Student: A phenylalanine sits in a loop between helices of ZapA, a cell division protein from Porphyromonas. I want to know what a minibinder needs to fit the surface around it.

The target sequence is: MSDITAKSEPTQEINLRVGSVRMTLTIPRDENSEQALRRGAERVNETIERYRVAFPRVSQAELLSYVALDLASRLQKMEMEADELNLEARLKTLNNNLEQVF

The starting binder, 74 residues long, is: SKLAIELVKAISEAEDYEEAVEKLKEFEEDVKKSGEYDEEVKRMIEAAYEALETASKRGIRLHLAIMLLMLMLN

The two are predicted to dock like this:
């Protein structure tokens, strides 16, 4: 087979299960990308299990909505904390530059 | 039911699981005094205790757990 691609990146297919949904994704061949998706799927499934044990009679759609909100709000908090650290680092760099004489 | 709504309202202002359980105990005592404590209501209250305990042990945020409890009891 000839592989004539002008600008393609290497890719791979991975199989994931999220809740009751099985999916096949074509993604870049990159360990960090694969690990992030695989671990992300695991985290969602672990969270679903924790919520389902506590609330066995809630519909799947409603349960998943709260699981998604829980995980997304944790991500949002982490991004806000990262932005604060970035701002602090940039201010420290600026302050150091202002104190320097070239 | 109306009692399920009242149960959730009673615990909704709690700031942690310990307070939520305390408010649930107060709700249970009020229901017993009112004469509305039949087997169906007893099972509802027991389910609420179990859900709160399990959700606490599983690290579910309190206010998400309270809303899910409303959905479950409804």
């Amino acid at each position: 087979m000839s592989d004539i691609t002008a600008k393609s990146e290497p890719t791979q297919e991975i199989n994931l299960r999220v809740g009751s949904v099985r999916m096949t994704l074509t993604i870049p061949r990159d360990e960090n990308s694969e690990q992030a998706l695989r671990r992300g799927a695991e985290r969602v499934n672990e969270t679903i299990e924790r919520y389902r044990v506590a609330f066995p009679r809630v519909s799947q759609a409603e349960l998943l909505s709260y699981v998604a909100l829980d995980l997304a709000s944790r991500l949002q908090k982490m991004e806000m904390e990262a932005d604060e650290l970035n701002l602090e680092a940039r201010l420290k760099t600026l302050n150091n530059n202002l104190e320097q004489v070239f | 039911s109306k009692l399920a709504i009242e149960l959730v309202k009673a615990i909704s202002e709690a700031e942690d699981y310990e307070e939520a359980v305390e408010k649930l105990k107060e709700f249970e005592e009020d229901v017993k005094k009112s004469g509305e404590y039949d087997e169906e209501v007893k099972r509802m209250i027991e389910a609420a205790y179990e859900a709160l305990e399990t959700a606490s042990k599983r690290g579910i945020r309190l206010h998400l757990a309270i809303m899910l409890l409303m959905l479950m009891l409804n």

Tutor: Every structure and outcome here is computed, not measured, so real binding may differ.

Student: The first step puts L68F and L69F into the binder's helix 4. What do those leucines touch, and what happens?

Tutor: The starting design has no reliable placement on the target, so their partners are unknown. Predicted binding is weaker with the phenylalanines. This variant cannot be placed either, leaving no contacts to explain the result. The start remains our working design.

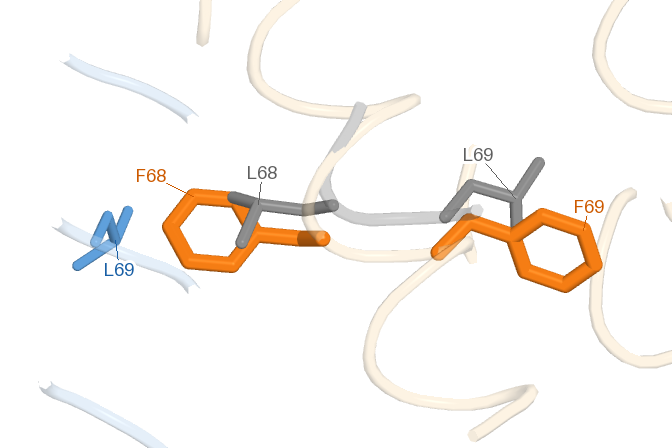
Binder edits L68F and L69F near target L69, with the old binder overlaid on the new pose, old side chains in gray, new ones in orange and target residues in blue. Only one of the repeated predictions is pictured each time, with dashes for its possible hydrogen bonds; some don't hold up in repeat predictions, and the text doesn't count them.

Student: What about M67D, in the same helix?

Tutor: The methionine likewise has no contacts we can trust. Predicted affinity rises. The binder now takes a defined position, with D67 lying against target Y66 and hydrogen bonding to it. A carboxylate is a good acceptor for a tyrosine hydroxyl, which probably helps settle the helix. M67D joins the working design.

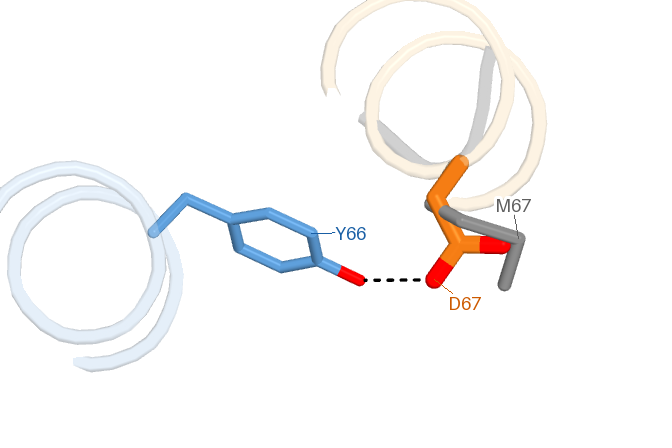
Binder edit M67D beside target Y66.

Student: And L68A, next door?

Tutor: Binder L68 nestles among target Y51, F55, V58 and Y66. With alanine, computed binding goes down sharply, and the binder's placement becomes uncertain. A lone methyl group likely leaves that hydrophobic pocket unfilled. Leucine stays.

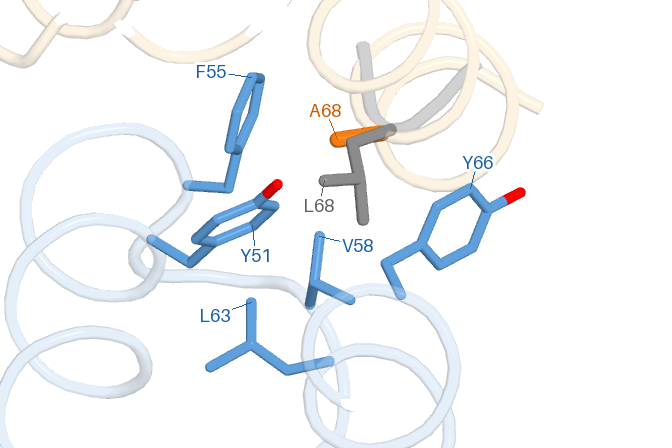
Binder edit L68A overlaid on the earlier pose, with target Y51, F55, V58, L63 and Y66.

Student: Over in the binder's helix 3, what does M44E do?

Tutor: M44 has no consistent partner on the target. The edit makes a better predicted binder. E44 forms a salt bridge with R57 in the target's loop, so the gain plausibly comes from pairing opposite charges. It is carried forward.

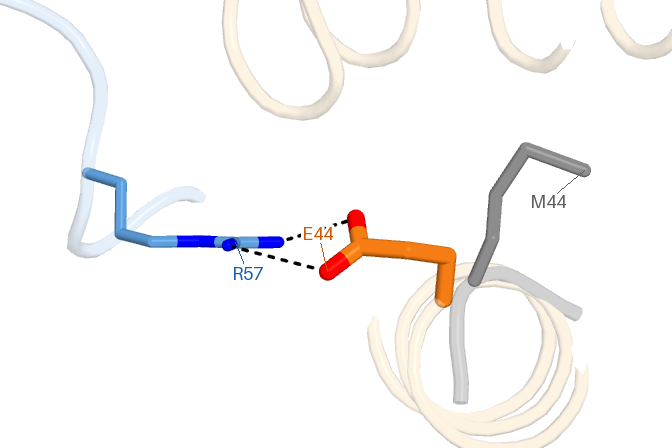
Binder edit M44E beside target R57.

Student: Suppose the binder gets L68R.

Tutor: That again replaces the leucine lodged among target Y51, F55, V58 and Y66. Predicted affinity falls steeply, and no dependable pose remains. Arginine has plenty of length, but burying its charge among those rings and the valine is probably costly. The working design keeps L68.

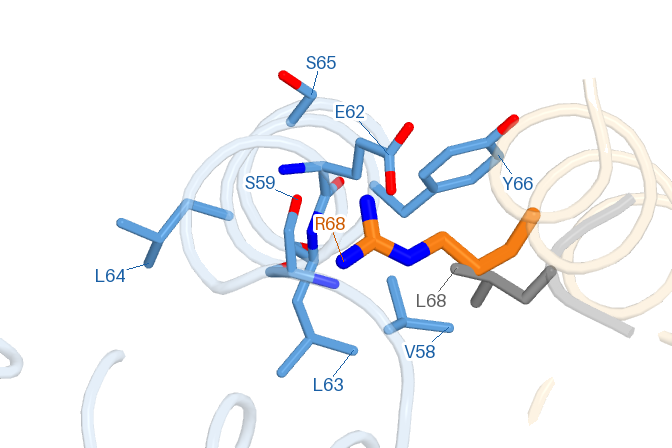
Binder edit L68R overlaid on the earlier pose, near target residues including V58, E62, L63 and Y66.

Student: How does A55G in helix 3 fare?

Tutor: Binder A55 rests against target F55, the loop phenylalanine you began with. Predicted binding is much weaker, and the complex loses its defined arrangement. Glycine removes the methyl that meets the ring and also tends to loosen helices; either could be responsible. Alanine is retained.

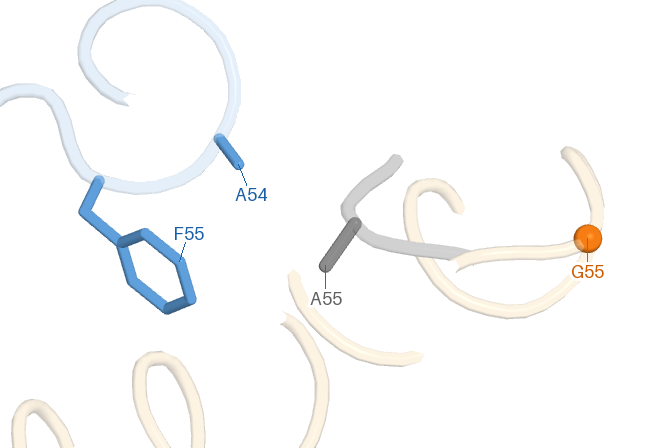
Binder edit A55G overlaid on the earlier pose, with target A54 and F55.

Student: What about R61P, in the binder's loop between helices 3 and 4?

Tutor: R61 hydrogen bonds to target S73. Computed binding goes up with proline, which sits against target D70 instead. Elsewhere, the backbone of binder G59 gains a hydrogen bond to target R74, and binder L64 meets target L69. Proline restricts the backbone, so it may hold the loop in a shape that suits this target helix. The working design takes P61.

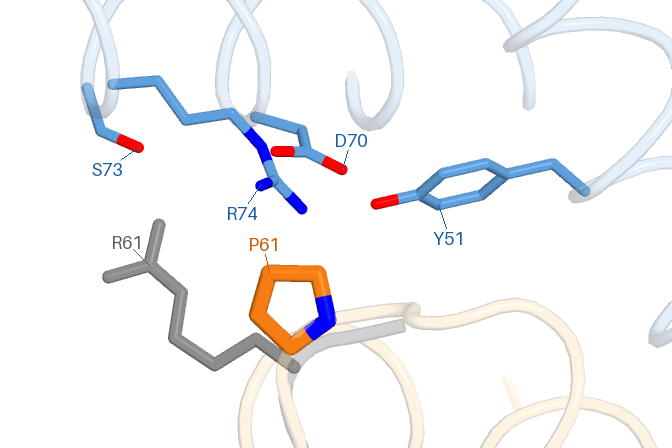
Binder edit R61P with target Y51, D70, S73 and R74.

Student: In that same loop, what comes of I60V?

Tutor: Binder I60 leans on target Y51. The valine version is a poorer predicted binder. V60 still reaches Y51, but the contact between binder L64 and target L69 disappears. Perhaps the shorter side chain shifts how the loop and neighboring helix sit. We stay with isoleucine.

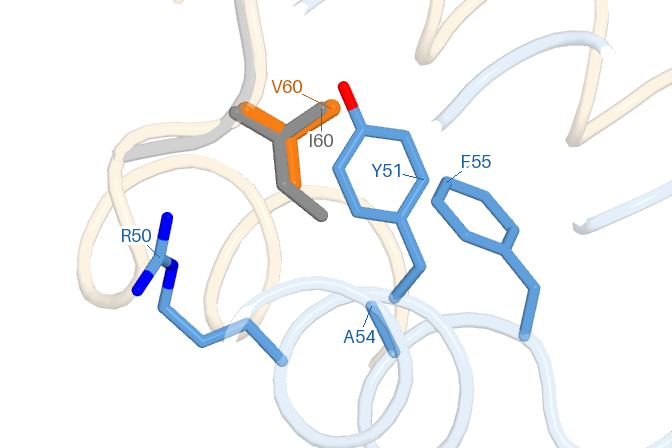
Binder edit I60V with target R50, Y51, A54 and F55.

Student: The next step pairs E44D with A51E, both in helix 3.

Tutor: Binder E44 holds the salt bridge to target R57, while A51 touches target F55. Predicted affinity falls a long way. D44 has no stable contact, and E51 only grazes target A54, F55 and P56, although binder I60 picks up F55. Aspartate may be too short for the bridge, and glutamate too large and polar beside the ring. Their shares of the loss cannot be separated, and neither edit is kept.

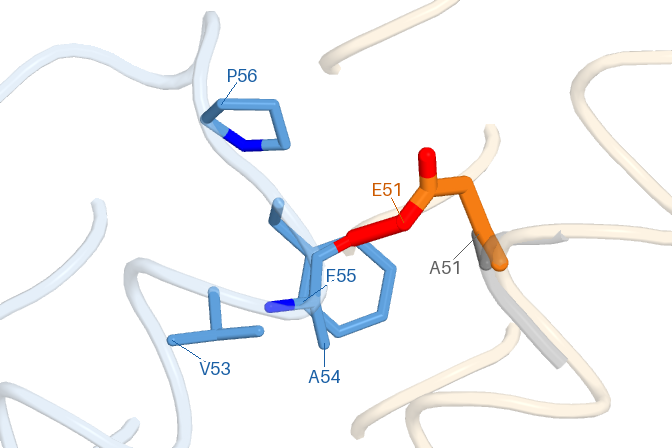
Binder edit A51E with target V53, A54, F55 and P56.

Student: And A47E together with T54K, on that same helix?

Tutor: Binder A47 just brushes target R57, and T54 lies against target V53 and A54. Predicted binding is stronger. E47 now forms the salt bridge to R57 while E44 loses it, and K54 keeps the threonine's partners. Binder M72 also gains a contact with target P56 and a backbone hydrogen bond to R57. Position 47 may be a better place from which to hold the arginine, but neither edit can be credited alone. Both enter the working design.

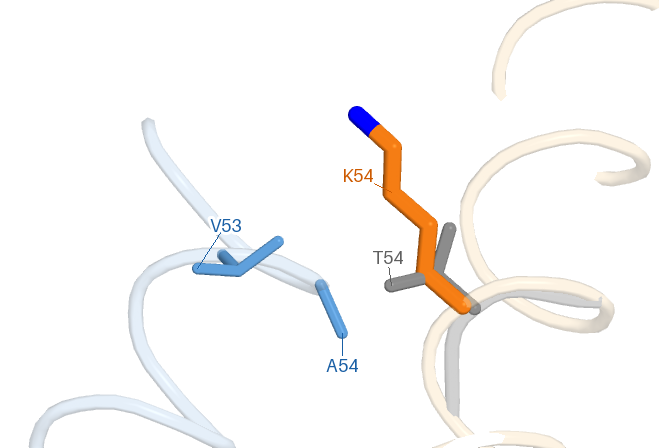
Binder edit T54K with target V53 and A54.

Student: What happens with M72W, near the end of helix 4?

Tutor: Binder M72 stretches along target F55, P56, R57 and V58, and has that backbone hydrogen bond to R57. Computed binding goes down markedly. Tryptophan touches the same residues, but the hydrogen bond is gone. Its rigid rings probably cannot follow the loop as a flexible methionine does. M72 remains.

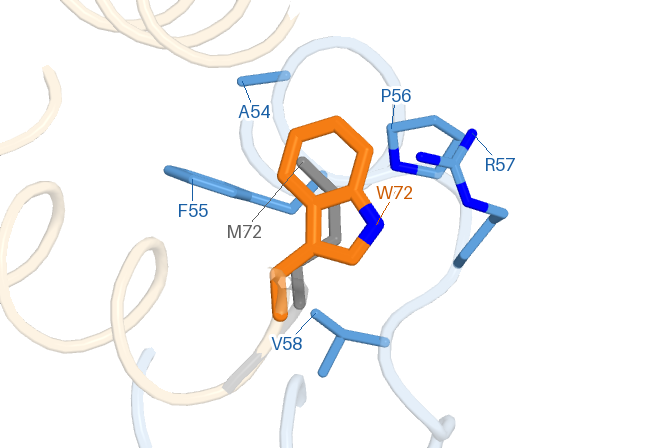
Binder edit M72W with target A54, F55, P56, R57 and V58.

Student: How about D67F?

Tutor: Binder D67 both touches target Y66 and hydrogen bonds to it. With phenylalanine, predicted affinity falls. F67 still lies against the tyrosine but cannot make the hydrogen bond, which suggests that the polar interaction is worth more here than added hydrophobic surface. Aspartate keeps its place.

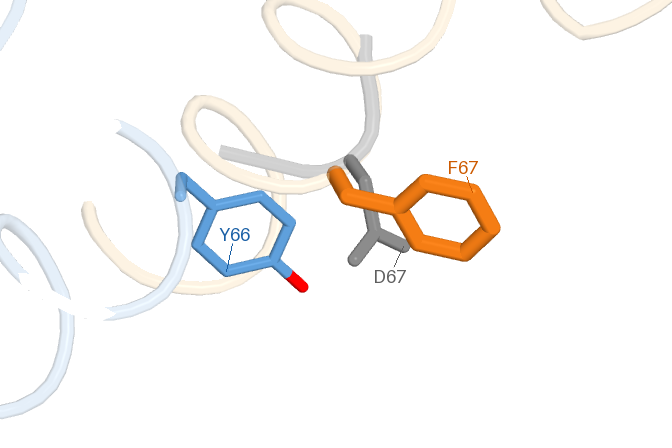
Binder edit D67F beside target Y66.

Student: Back in the binder's loop, what does I60S do?

Tutor: It replaces the isoleucine resting on target Y51. The result is a far poorer predicted binder, with no trustworthy placement. Serine is small and polar, and together with valine it suggests that this position needs isoleucine's hydrophobic bulk. The working design is unchanged.

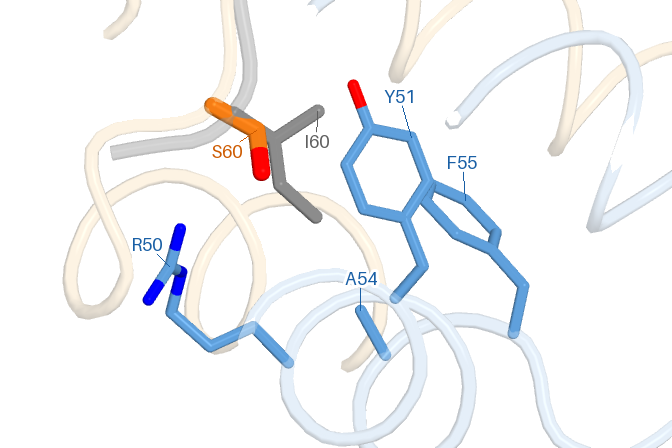
Binder edit I60S overlaid on the earlier pose, with target R50, Y51, A54 and F55.

Student: What about A51L?

Tutor: Binder A51 presents its methyl to target F55. Predicted binding is far weaker with leucine. L51 touches target A54 as well as F55, but binder A65 loses its contact with the ring. The larger side chain seems to act as a wedge, holding F55 away from helix 4. The edit is dropped.

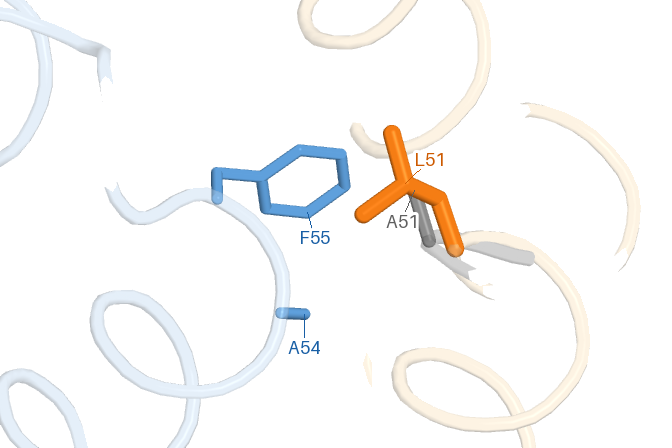
Binder edit A51L with target A54 and F55.

Student: And a step combining A51V with D67M?

Tutor: Beforehand, binder A51 meets target F55 and D67 hydrogen bonds to target Y66. Computed binding goes down by a wide margin. V51 and M67 each touch the same partner as before, but the hydrogen bond is lost, and binder A55 and A65 both part from F55. Crowding at 51 and a missing polar partner at 67 would fit the earlier steps, though this pair does not show which matters more. Neither is adopted.

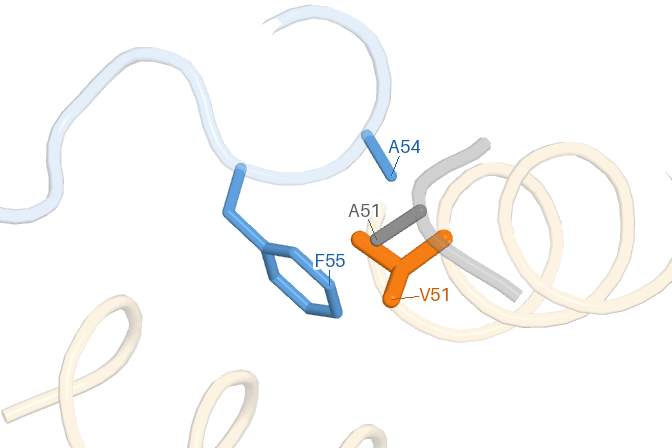
Binder edit A51V with target A54 and F55.

Student: What does L68F do by itself in the working design?

Tutor: The leucine occupies the pocket formed by target Y51, F55, V58 and Y66. Predicted affinity falls greatly. F68 keeps those partners and adds target E62 and L63, yet binder A65 loses target F55 and binder M72 loses target P56. The ring probably overfills the pocket, gaining contacts at its neighbors' expense. Leucine stays.

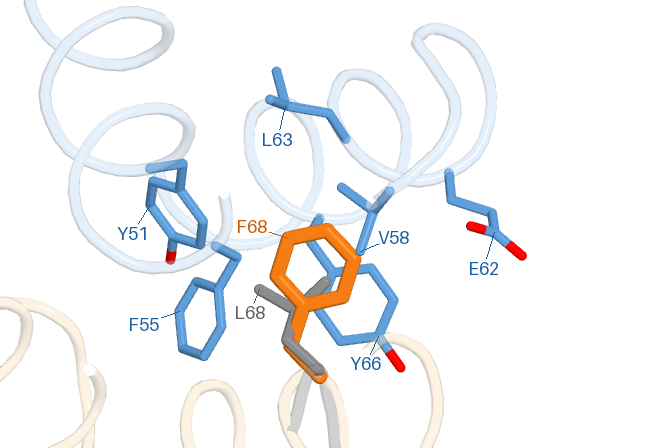
Binder edit L68F with target Y51, F55, V58, E62, L63 and Y66.

Student: Which design ranks highest overall?

Tutor: The working design carrying M44E, A47E, T54K, R61P and M67D. Its predicted binding is much stronger than the start's, and its interface is modelled with confidence.

Its sequence is: SKLAIELVKAISEAEDYEEAVEKLKEFEEDVKKSGEYDEEVKREIEEAYEALEKASKRGIPLHLAIDLLMLMLN

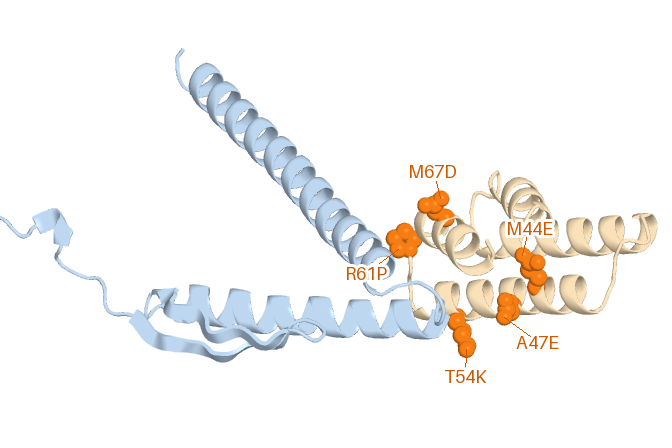
The whole final complex, with the target in pale blue, the binder in pale orange and side chains that differ from the start as orange spheres.

Student: So what does this target want from a binder?

Tutor: The predictions favor a closely fitted hydrophobic center around target F55. On the binder, alanines at 51, 55 and 65 touch the ring while leaving it room. Leucine at 68 fills the pocket that F55 forms with target Y51, V58 and Y66, isoleucine at 60 covers Y51, and a flexible methionine at 72 follows the target's loop.

Around that center, they favor aspartate at binder 67 to hydrogen bond with target Y66, a glutamate within reach of target R57, supplied in the best design by binder 47, and proline at binder 61 against target D70. Binder K54, R58, L64 and L71 add packing, and the G59 backbone bonds to target R74, though no step isolates their contributions.

The predictions disfavor shrinking binder positions 55, 60 or 68, enlarging 51, 68 or 72, putting a charge in the pocket at 68, and giving up the hydrogen bond at 67. Near target F55, they favor side chains sized to let their neighbors reach the target too.